Nanobody design against a Strongyloidea WH1 domain-containing protein

The nanobody covered a face of this WH1 domain-containing protein made of β-strands and neighbouring loops, where hydrophobic side chains lay among polar and charged ones. All structures here were modelled, and every reported effect on binding came from computation rather than experiment.

Target sequence: MAAAAAEVMIYNENRKQWQAPAGCEGKISSIQVLHNAIRQTFRIIAIREQDGAWVLNCNIHHKLKYHTATPTFHQWRDEQRQVYGLNFSSEKEARDFVSAVGQAIDYLNHQFVHGGEYQVPNGEAFYVLSFL

Starting nanobody: QVQLQESGGGLVQAGGSLRLSCVASGRTDTLAQMVWFRQAPGKERKFVAAILVRTTLYAESVKGRFTISRDNAKNTVHLQMNSLKPEDTAVYYCHSRDVDSGRDYWGKGTQVTVSS

Predicted starting complex, target first:
């Protein structure tokens, strides 16, 4: 799964508006679903392409509701009730990204129901966060 | 806990090349990126280059001259620096952040000096 290019948005509840995080207005981030194969955890992470700044780091849990509001805009709420949005540069990247998130959620739901009996395809013996 | 160790710095003439290395040791499974920064005397620390799982990023001032790469088997990141200029003179630091805890790790730095 390749990294997707998207603008990160945060929903401001007080203003009832989407806004870019500080310093990110009009800036593209590299967005990835990261899989820690040792701990079997998944995250959505965004790194601003301009300077490598860490813009977004959200855990994917088995009850995550990932909403594809449009073909190029996706949104979800984190565990602290913050709403995030991704404005993708292309529909293909958006489709590929939601597929990766769906795979992570499917894996996590299987783990929750069956206590870790789900098998993923063999990868190389490698630690550190991997890309789905 | 994680330790980061830089090496490969030195003195070089303008137009020359150097290859820096950053070796990560300890519990590294939660490090999503490795970033090079540099700091000239009396100046703020500045972004140079980053390597993520499948993406590399560069500061505009080094694009086309510097290349970041990773040897995952050795938990090592390299910074190949070509066409060096006196303004590249700085202490170069590698950095990573643990994605689970948010904890930052910094190396001690390696000095790069480019003489005119």
């Amino acid at each position: 799964m390749a990294a997707a290019a998207a603008e990160v948005m945060i929903y401001n509840e007080n203003r009832k508006q989407w806004q870019a995080p500080a310093g990110c207005e009009g800036k593209i981030s590299s967005i990835q679903v990261l899989h820690n194969a040792i701990r079997q955890t998944f995250r959505i992470i965004a790194i601003r392409e301009q300077d490598g700044a860490w813009v977004l780091n959200c855990n994917i849990h088995h009850k995550l509701k990932y909403h594809t509001a449009t073909p190029t805009f996706h949104q979800w709420r984190d565990e602290q009730r913050q709403v995030y949005g991704l404005n993708f540069s292309s529909e293909k990247e958006a489709r590929d990204f939601v597929s990766a998130v769906g795979q992570a959620i499917d894996y996590l739901n299987h783990q929750f129901v069956h206590g870790g009996e789900y098998q993923v395809p063999n990868g190389e013996a490698f630690y550190v966060l991997s890309f789905l | 806990q994680v330790q980061l160790q830089e090496s490969g710095g030195g003195l070089v003439q303008a137009g020359g090349s150097l290859r820096l290395s950053c070796v990560a040791s300890g519990r590294t499974d939660t490090l999503a990126q490795m970033v090079w920064f540099r700091q000239a005397p009396g100046k703020e620390r500045k972004f140079v280059a980053a390597i993520l799982v499948r993406t590399t990023l560069y500061a505009e001032s080094v694009k086309g001259r510097f290349t970041i790469s990773r040897d995952n088997a050795k938990n090592t990141v390299h910074l190949q620096m070509n066409s060096l200029k006196p303004e590249d003179t700085a202490v170069y630091y590698c950095h990573s952040r643990d994605v689970d805890s948010g904890r930052d790790y910094w190396g001690k730095g390696t000095q790069v000096t480019v003489s005119s």

Numbering is sequential along each chain, without an antibody scheme. Every change was made in the nanobody, and each trial was compared with the baseline, the best design up to that point.

Trial 1 combined Arg27→Tyr and Thr28→Tyr in CDR1. Arg27 sat near the like-charged target Arg39, and Thr28 grazed target Tyr127. Predicted affinity was much lower. No reliable pose emerged; two adjacent rings may have crowded the loop, outweighing any relief from repulsion.

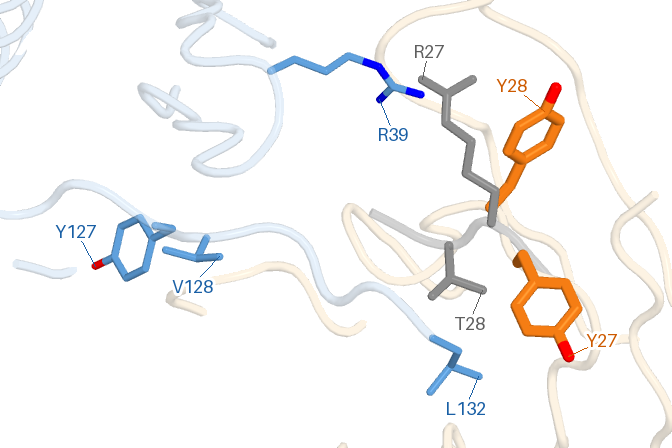
Arg27→Tyr and Thr28→Tyr with target Arg39 and Tyr127; old side chains are gray, new ones orange and target residues blue. Each close-up shows one of several predicted models, with close polar atoms joined by dashes; some don't hold up in repeat predictions, and the text doesn't count them.

Trial 2 made Asp29→Leu (CDR1), Tyr58→Leu (CDR2) and Asp100→Trp (CDR3). On the target, Asp29 hydrogen-bonded to Asn36, lay against Ile38 and formed a salt bridge with Arg39; Tyr58 brushed Gln50, and Asp100 paired with Arg43. Predicted affinity fell sharply, and the placement was uncertain. Removing two acids opposite arginines was a plausible cause, though no change was isolated.

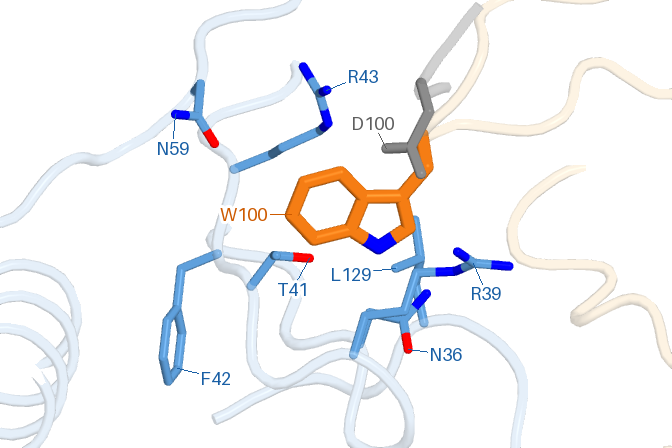
Asp100→Trp, laid onto the baseline pose, with target Arg39, Thr41 and Arg43.

Trial 3 paired Arg97→Asn with Val99→Ile in CDR3. Both original residues rested on target Trp54, and Val99 also touched target Arg43 and made a backbone hydrogen bond to target Asn57. The pair gave far lower predicted affinity and no dependable pose. Asparagine may have been too short to cover the tryptophan ring.

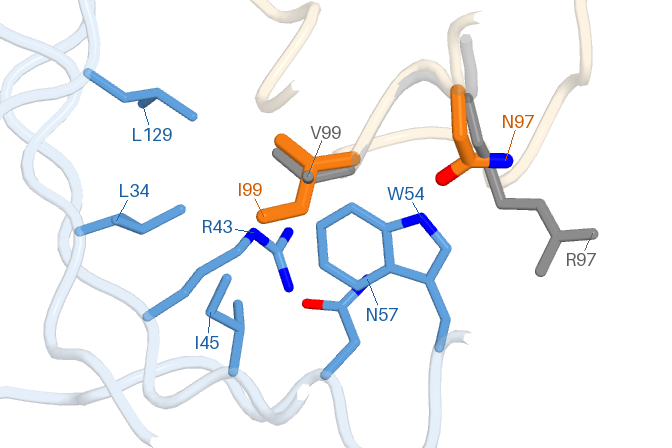
Val99→Ile and Arg97→Asn with target Arg43, Trp54 and Asn57.

Trial 4 tested Leu52→Pro in CDR2, where leucine lay against target Gln32 and Ile47. Predicted affinity dropped steeply. The complex could not be modelled with confidence, perhaps because proline shortened the hydrophobic contact and constrained the backbone.

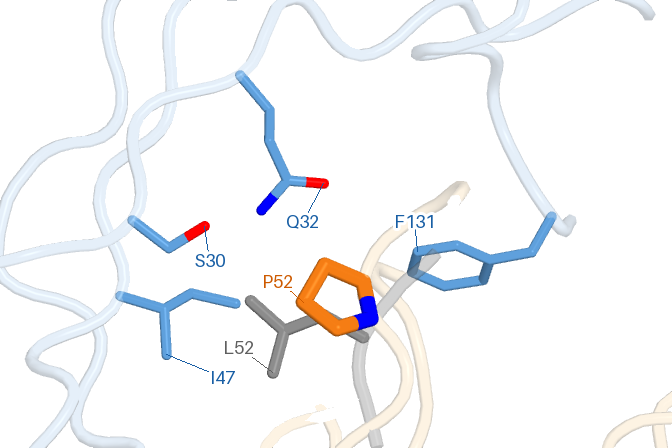
Leu52→Pro with target Gln32 and Ile47.

Trial 5 made Val99→Ile alone, at the valine touching target Arg43, Trp54 and Asn57. Predicted affinity was essentially unchanged, so the baseline stayed. In a shifted pose, isoleucine kept those contacts and also reached target Ile45. Its tolerance here pointed to Arg97→Asn as the likelier problem in trial 3.

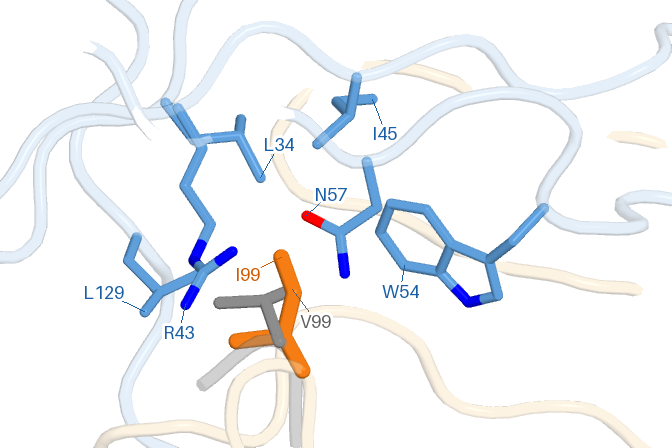
Val99→Ile with target Arg43, Ile45, Trp54 and Asn57.

Trial 6 combined Asp29→Gly with the CDR2 changes Arg54→His and Thr55→Tyr. Asp29 engaged target Asn36, Ile38 and Arg39, Arg54 leaned on target Phe131, and Thr55 skimmed target Ala3 and Ser30. Predicted affinity was far lower, with no settled pose. Glycine could not supply the aspartate's salt bridge, although the other changes may also have mattered.

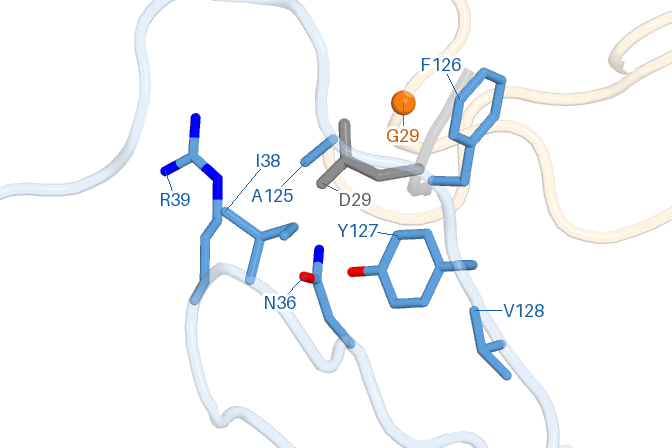
Asp29→Gly with target Asn36, Ile38 and Arg39.

Trial 7 made Arg27→Phe, near target Arg39, and Thr55→Ser, at the light contact with target Ala3 and Ser30. Predicted affinity was lower and the pose unreliable. The old contacts did not explain this, since a repulsion was removed and serine retained a hydroxyl.

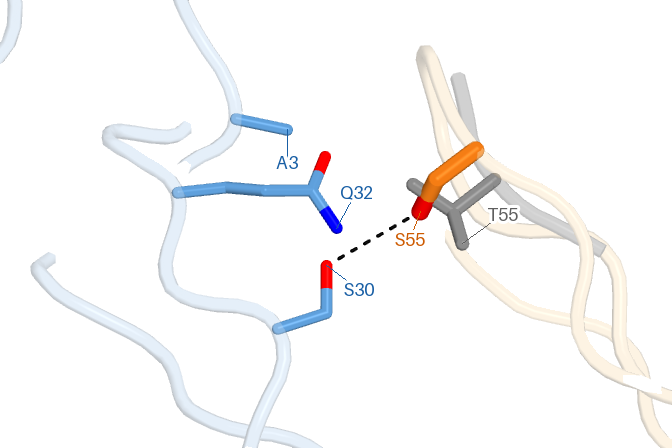
Thr55→Ser with target Ala3, Ser30 and Gln32.

Trial 8 introduced Leu31→Asp in CDR1 and Val53→Tyr in CDR2. Leu31 had no consistent target contact, while Val53 just reached target Gln32 and Leu129. A large fall in predicted affinity followed. With no trustworthy pose, one could only suspect that the added charge or bulk disturbed the loops.

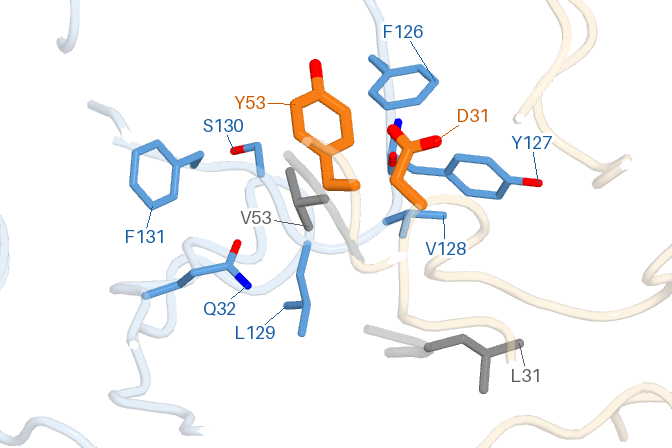
Val53→Tyr and Leu31→Asp, laid onto the baseline pose, with target Gln32 and Leu129.

Trial 9 made Arg97→Tyr and Asp98→Ser in CDR3. Arg97 lay on target Trp54, which Asp98 only grazed. Predicted affinity was much lower, and the nanobody had no well-defined placement. As in trial 3, losing the long, flexible arginine was a possible cause, but it was not tested alone.

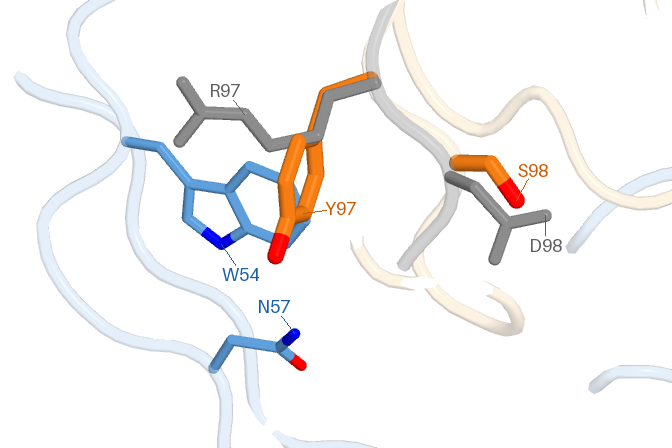
Arg97→Tyr and Asp98→Ser, laid onto the baseline pose, with target Trp54 and Asn57.

Trial 10 tested Asp100→Gly, at the salt bridge to target Arg43. This left predicted affinity far lower and the pose unresolved. Glycine probably gave up the contact without offering another, and may have loosened CDR3.

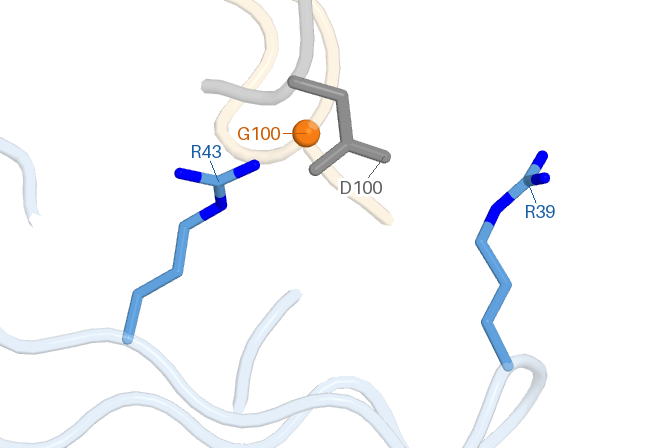
Asp100→Gly, laid onto the baseline pose, with target Arg39 and Arg43.

Trial 11 made Leu52→Lys, at the leucine facing target Gln32 and Ile47. Predicted affinity plunged. No convincing pose was found; a charged, unbranched side chain was probably a poor fit against the isoleucine.

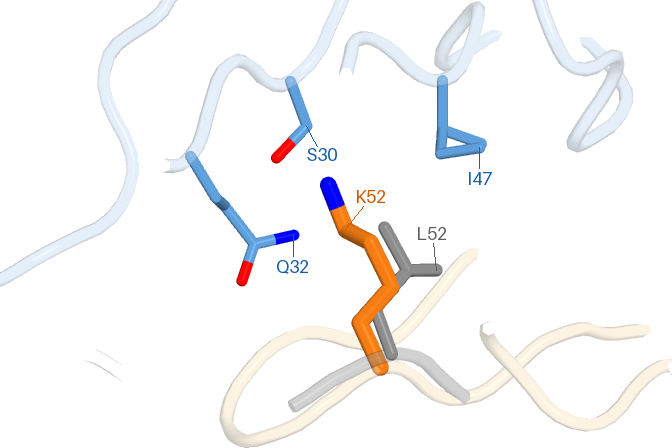
Leu52→Lys, laid onto the baseline pose, with target Gln32 and Ile47.

Trial 12 combined Thr30→Val and Gln33→Met in CDR1 with Asp100→Tyr. Thr30 lightly touched target Asn36 and Arg39, Gln33 brushed target Ile47 and Gly52, and Asp100 paired with target Arg43. Predicted affinity was higher, and all three changes entered the baseline. Met33 settled against target Ile47 and Trp54, Tyr100 hydrogen-bonded to target Asn36 and Thr41 and lay against Arg39, and Val30 only grazed that arginine. The Arg43 salt bridge disappeared, as did Val99's contact with that residue and one of Asp29's hydrogen bonds to Asn36. Methionine's hydrophobic reach and tyrosine's ring and hydroxyl plausibly outweighed these losses, though their shares could not be separated.

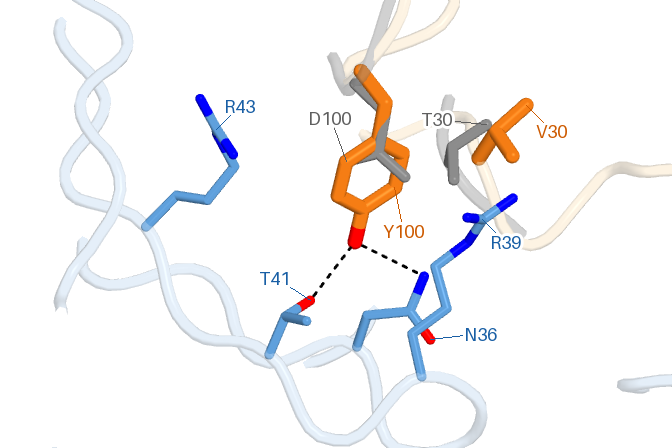
Asp100→Tyr and Thr30→Val with target Asn36, Arg39, Thr41 and Arg43.

Trial 13 made Thr28→Ser and Tyr100→Arg. Thr28 now skimmed target Ala125, while Tyr100 engaged target Asn36, Arg39 and Thr41. Predicted affinity was far lower, without a credible pose. A positive charge near target Arg39 and Arg43 seemed the likelier cause, though the serine was not ruled out.

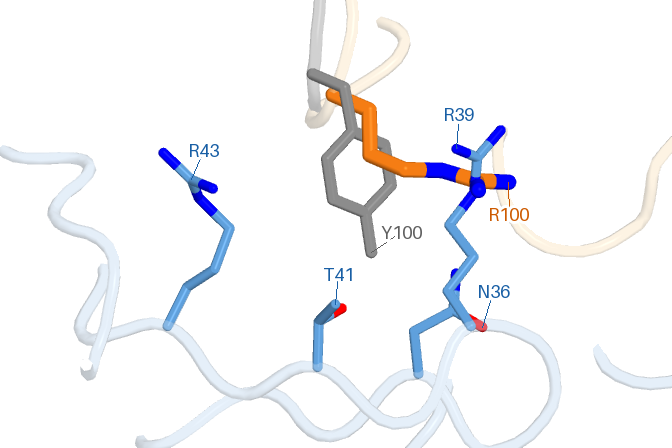
Tyr100→Arg, laid onto the baseline pose, with target Asn36, Arg39, Thr41 and Arg43.

Trial 14 paired Leu31→Ile with Arg54→Lys. In this baseline, Leu31 just touched target Leu129, and Arg54 hydrogen-bonded to the backbone of target Met1. The pair raised predicted affinity and was carried forward. Lys54 rested against target Ala3, while Ile31 made no lasting target contact. These modest differences did not clearly explain the gain.

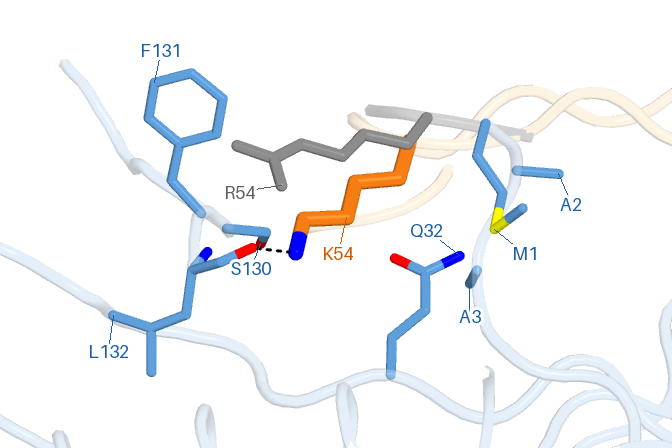
Arg54→Lys with target Met1 and Ala3.

Trial 15 tested Leu52→Tyr, where leucine still lay against target Gln32 and Ile47. Predicted affinity came out much lower. The pose shifted, with tyrosine keeping both contacts and also touching and hydrogen-bonding to target Ser30. Elsewhere, Thr55 hydrogen-bonded to target Gln32, Leu57 reached target Ile47, and Arg70 formed a salt bridge with target Glu124. The added contacts did not explain the loss; the larger ring may have forced a poorer overall fit.

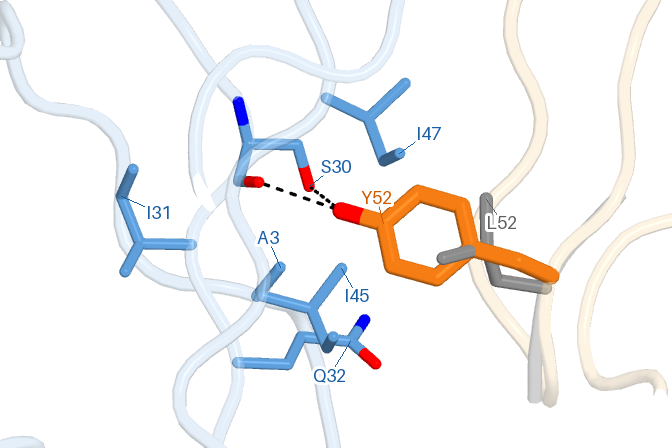
Leu52→Tyr with target Ser30, Gln32 and Ile47.

Trial 16 made Leu57→Phe in CDR2, where leucine rested on target Glu49. Predicted affinity was higher, and the change was kept. In a shifted pose, phenylalanine spanned target Ser30, Ile47 and Glu49, while Asp29 lost contact with target Ile38. The broad ring probably covered this patch more fully.

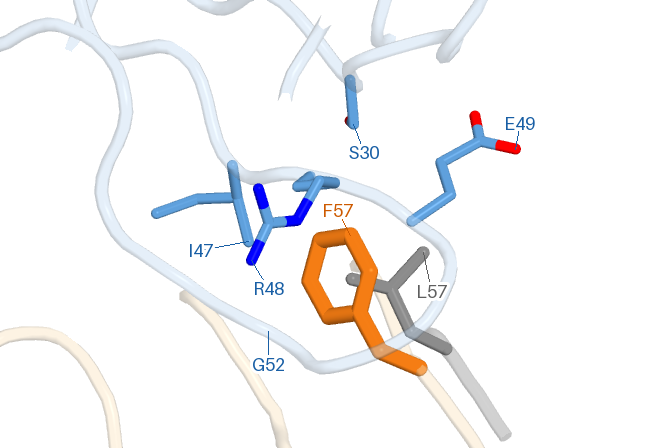
Leu57→Phe with target Ser30, Ile47 and Glu49.

That variant was the best overall, carrying Thr30→Val, Leu31→Ile, Gln33→Met, Arg54→Lys, Leu57→Phe and Asp100→Tyr. Its interface was modelled with confidence, and its predicted affinity was much higher than the starting nanobody's.

Final nanobody: QVQLQESGGGLVQAGGSLRLSCVASGRTDVIAMMVWFRQAPGKERKFVAAILVKTTFYAESVKGRFTISRDNAKNTVHLQMNSLKPEDTAVYYCHSRDVYSGRDYWGKGTQVTVSS

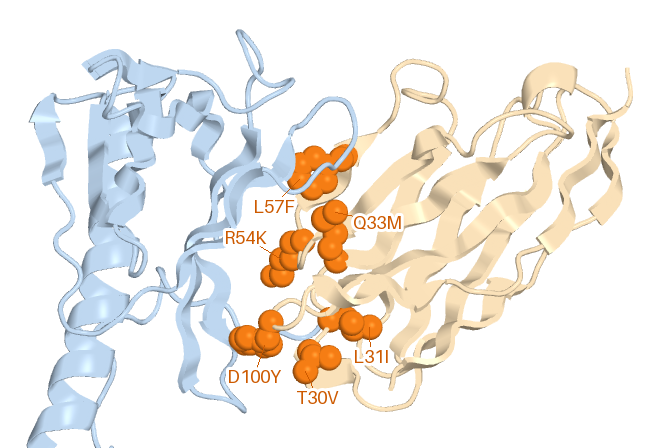
The final complex, with the target pale blue, the nanobody pale orange and the changed side chains as orange spheres.

The predictions favored hydrophobic cover of target Ile47 by nanobody Met33, Leu52 and Phe57, with Met33 also reaching target Trp54. Around target Asn36, Arg39 and Thr41, they favored an acid at nanobody position 29 and a hydrogen-bonding ring, tyrosine, at 100. Position 99 accepted valine or isoleucine, both keeping the backbone hydrogen bond to target Asn57. Thr55 at target Gln32, Ala32 at target Leu129, and framework Phe47 (target Asp51 and Gly52) and Asn72 (target Leu132) completed the interface.

The clearest changes to avoid were proline, lysine or tyrosine at position 52 and glycine at 100. The case against arginine at 100, aromatic rings at 27, and replacing Asp29 or Arg97 was less certain, because those changes always came with others.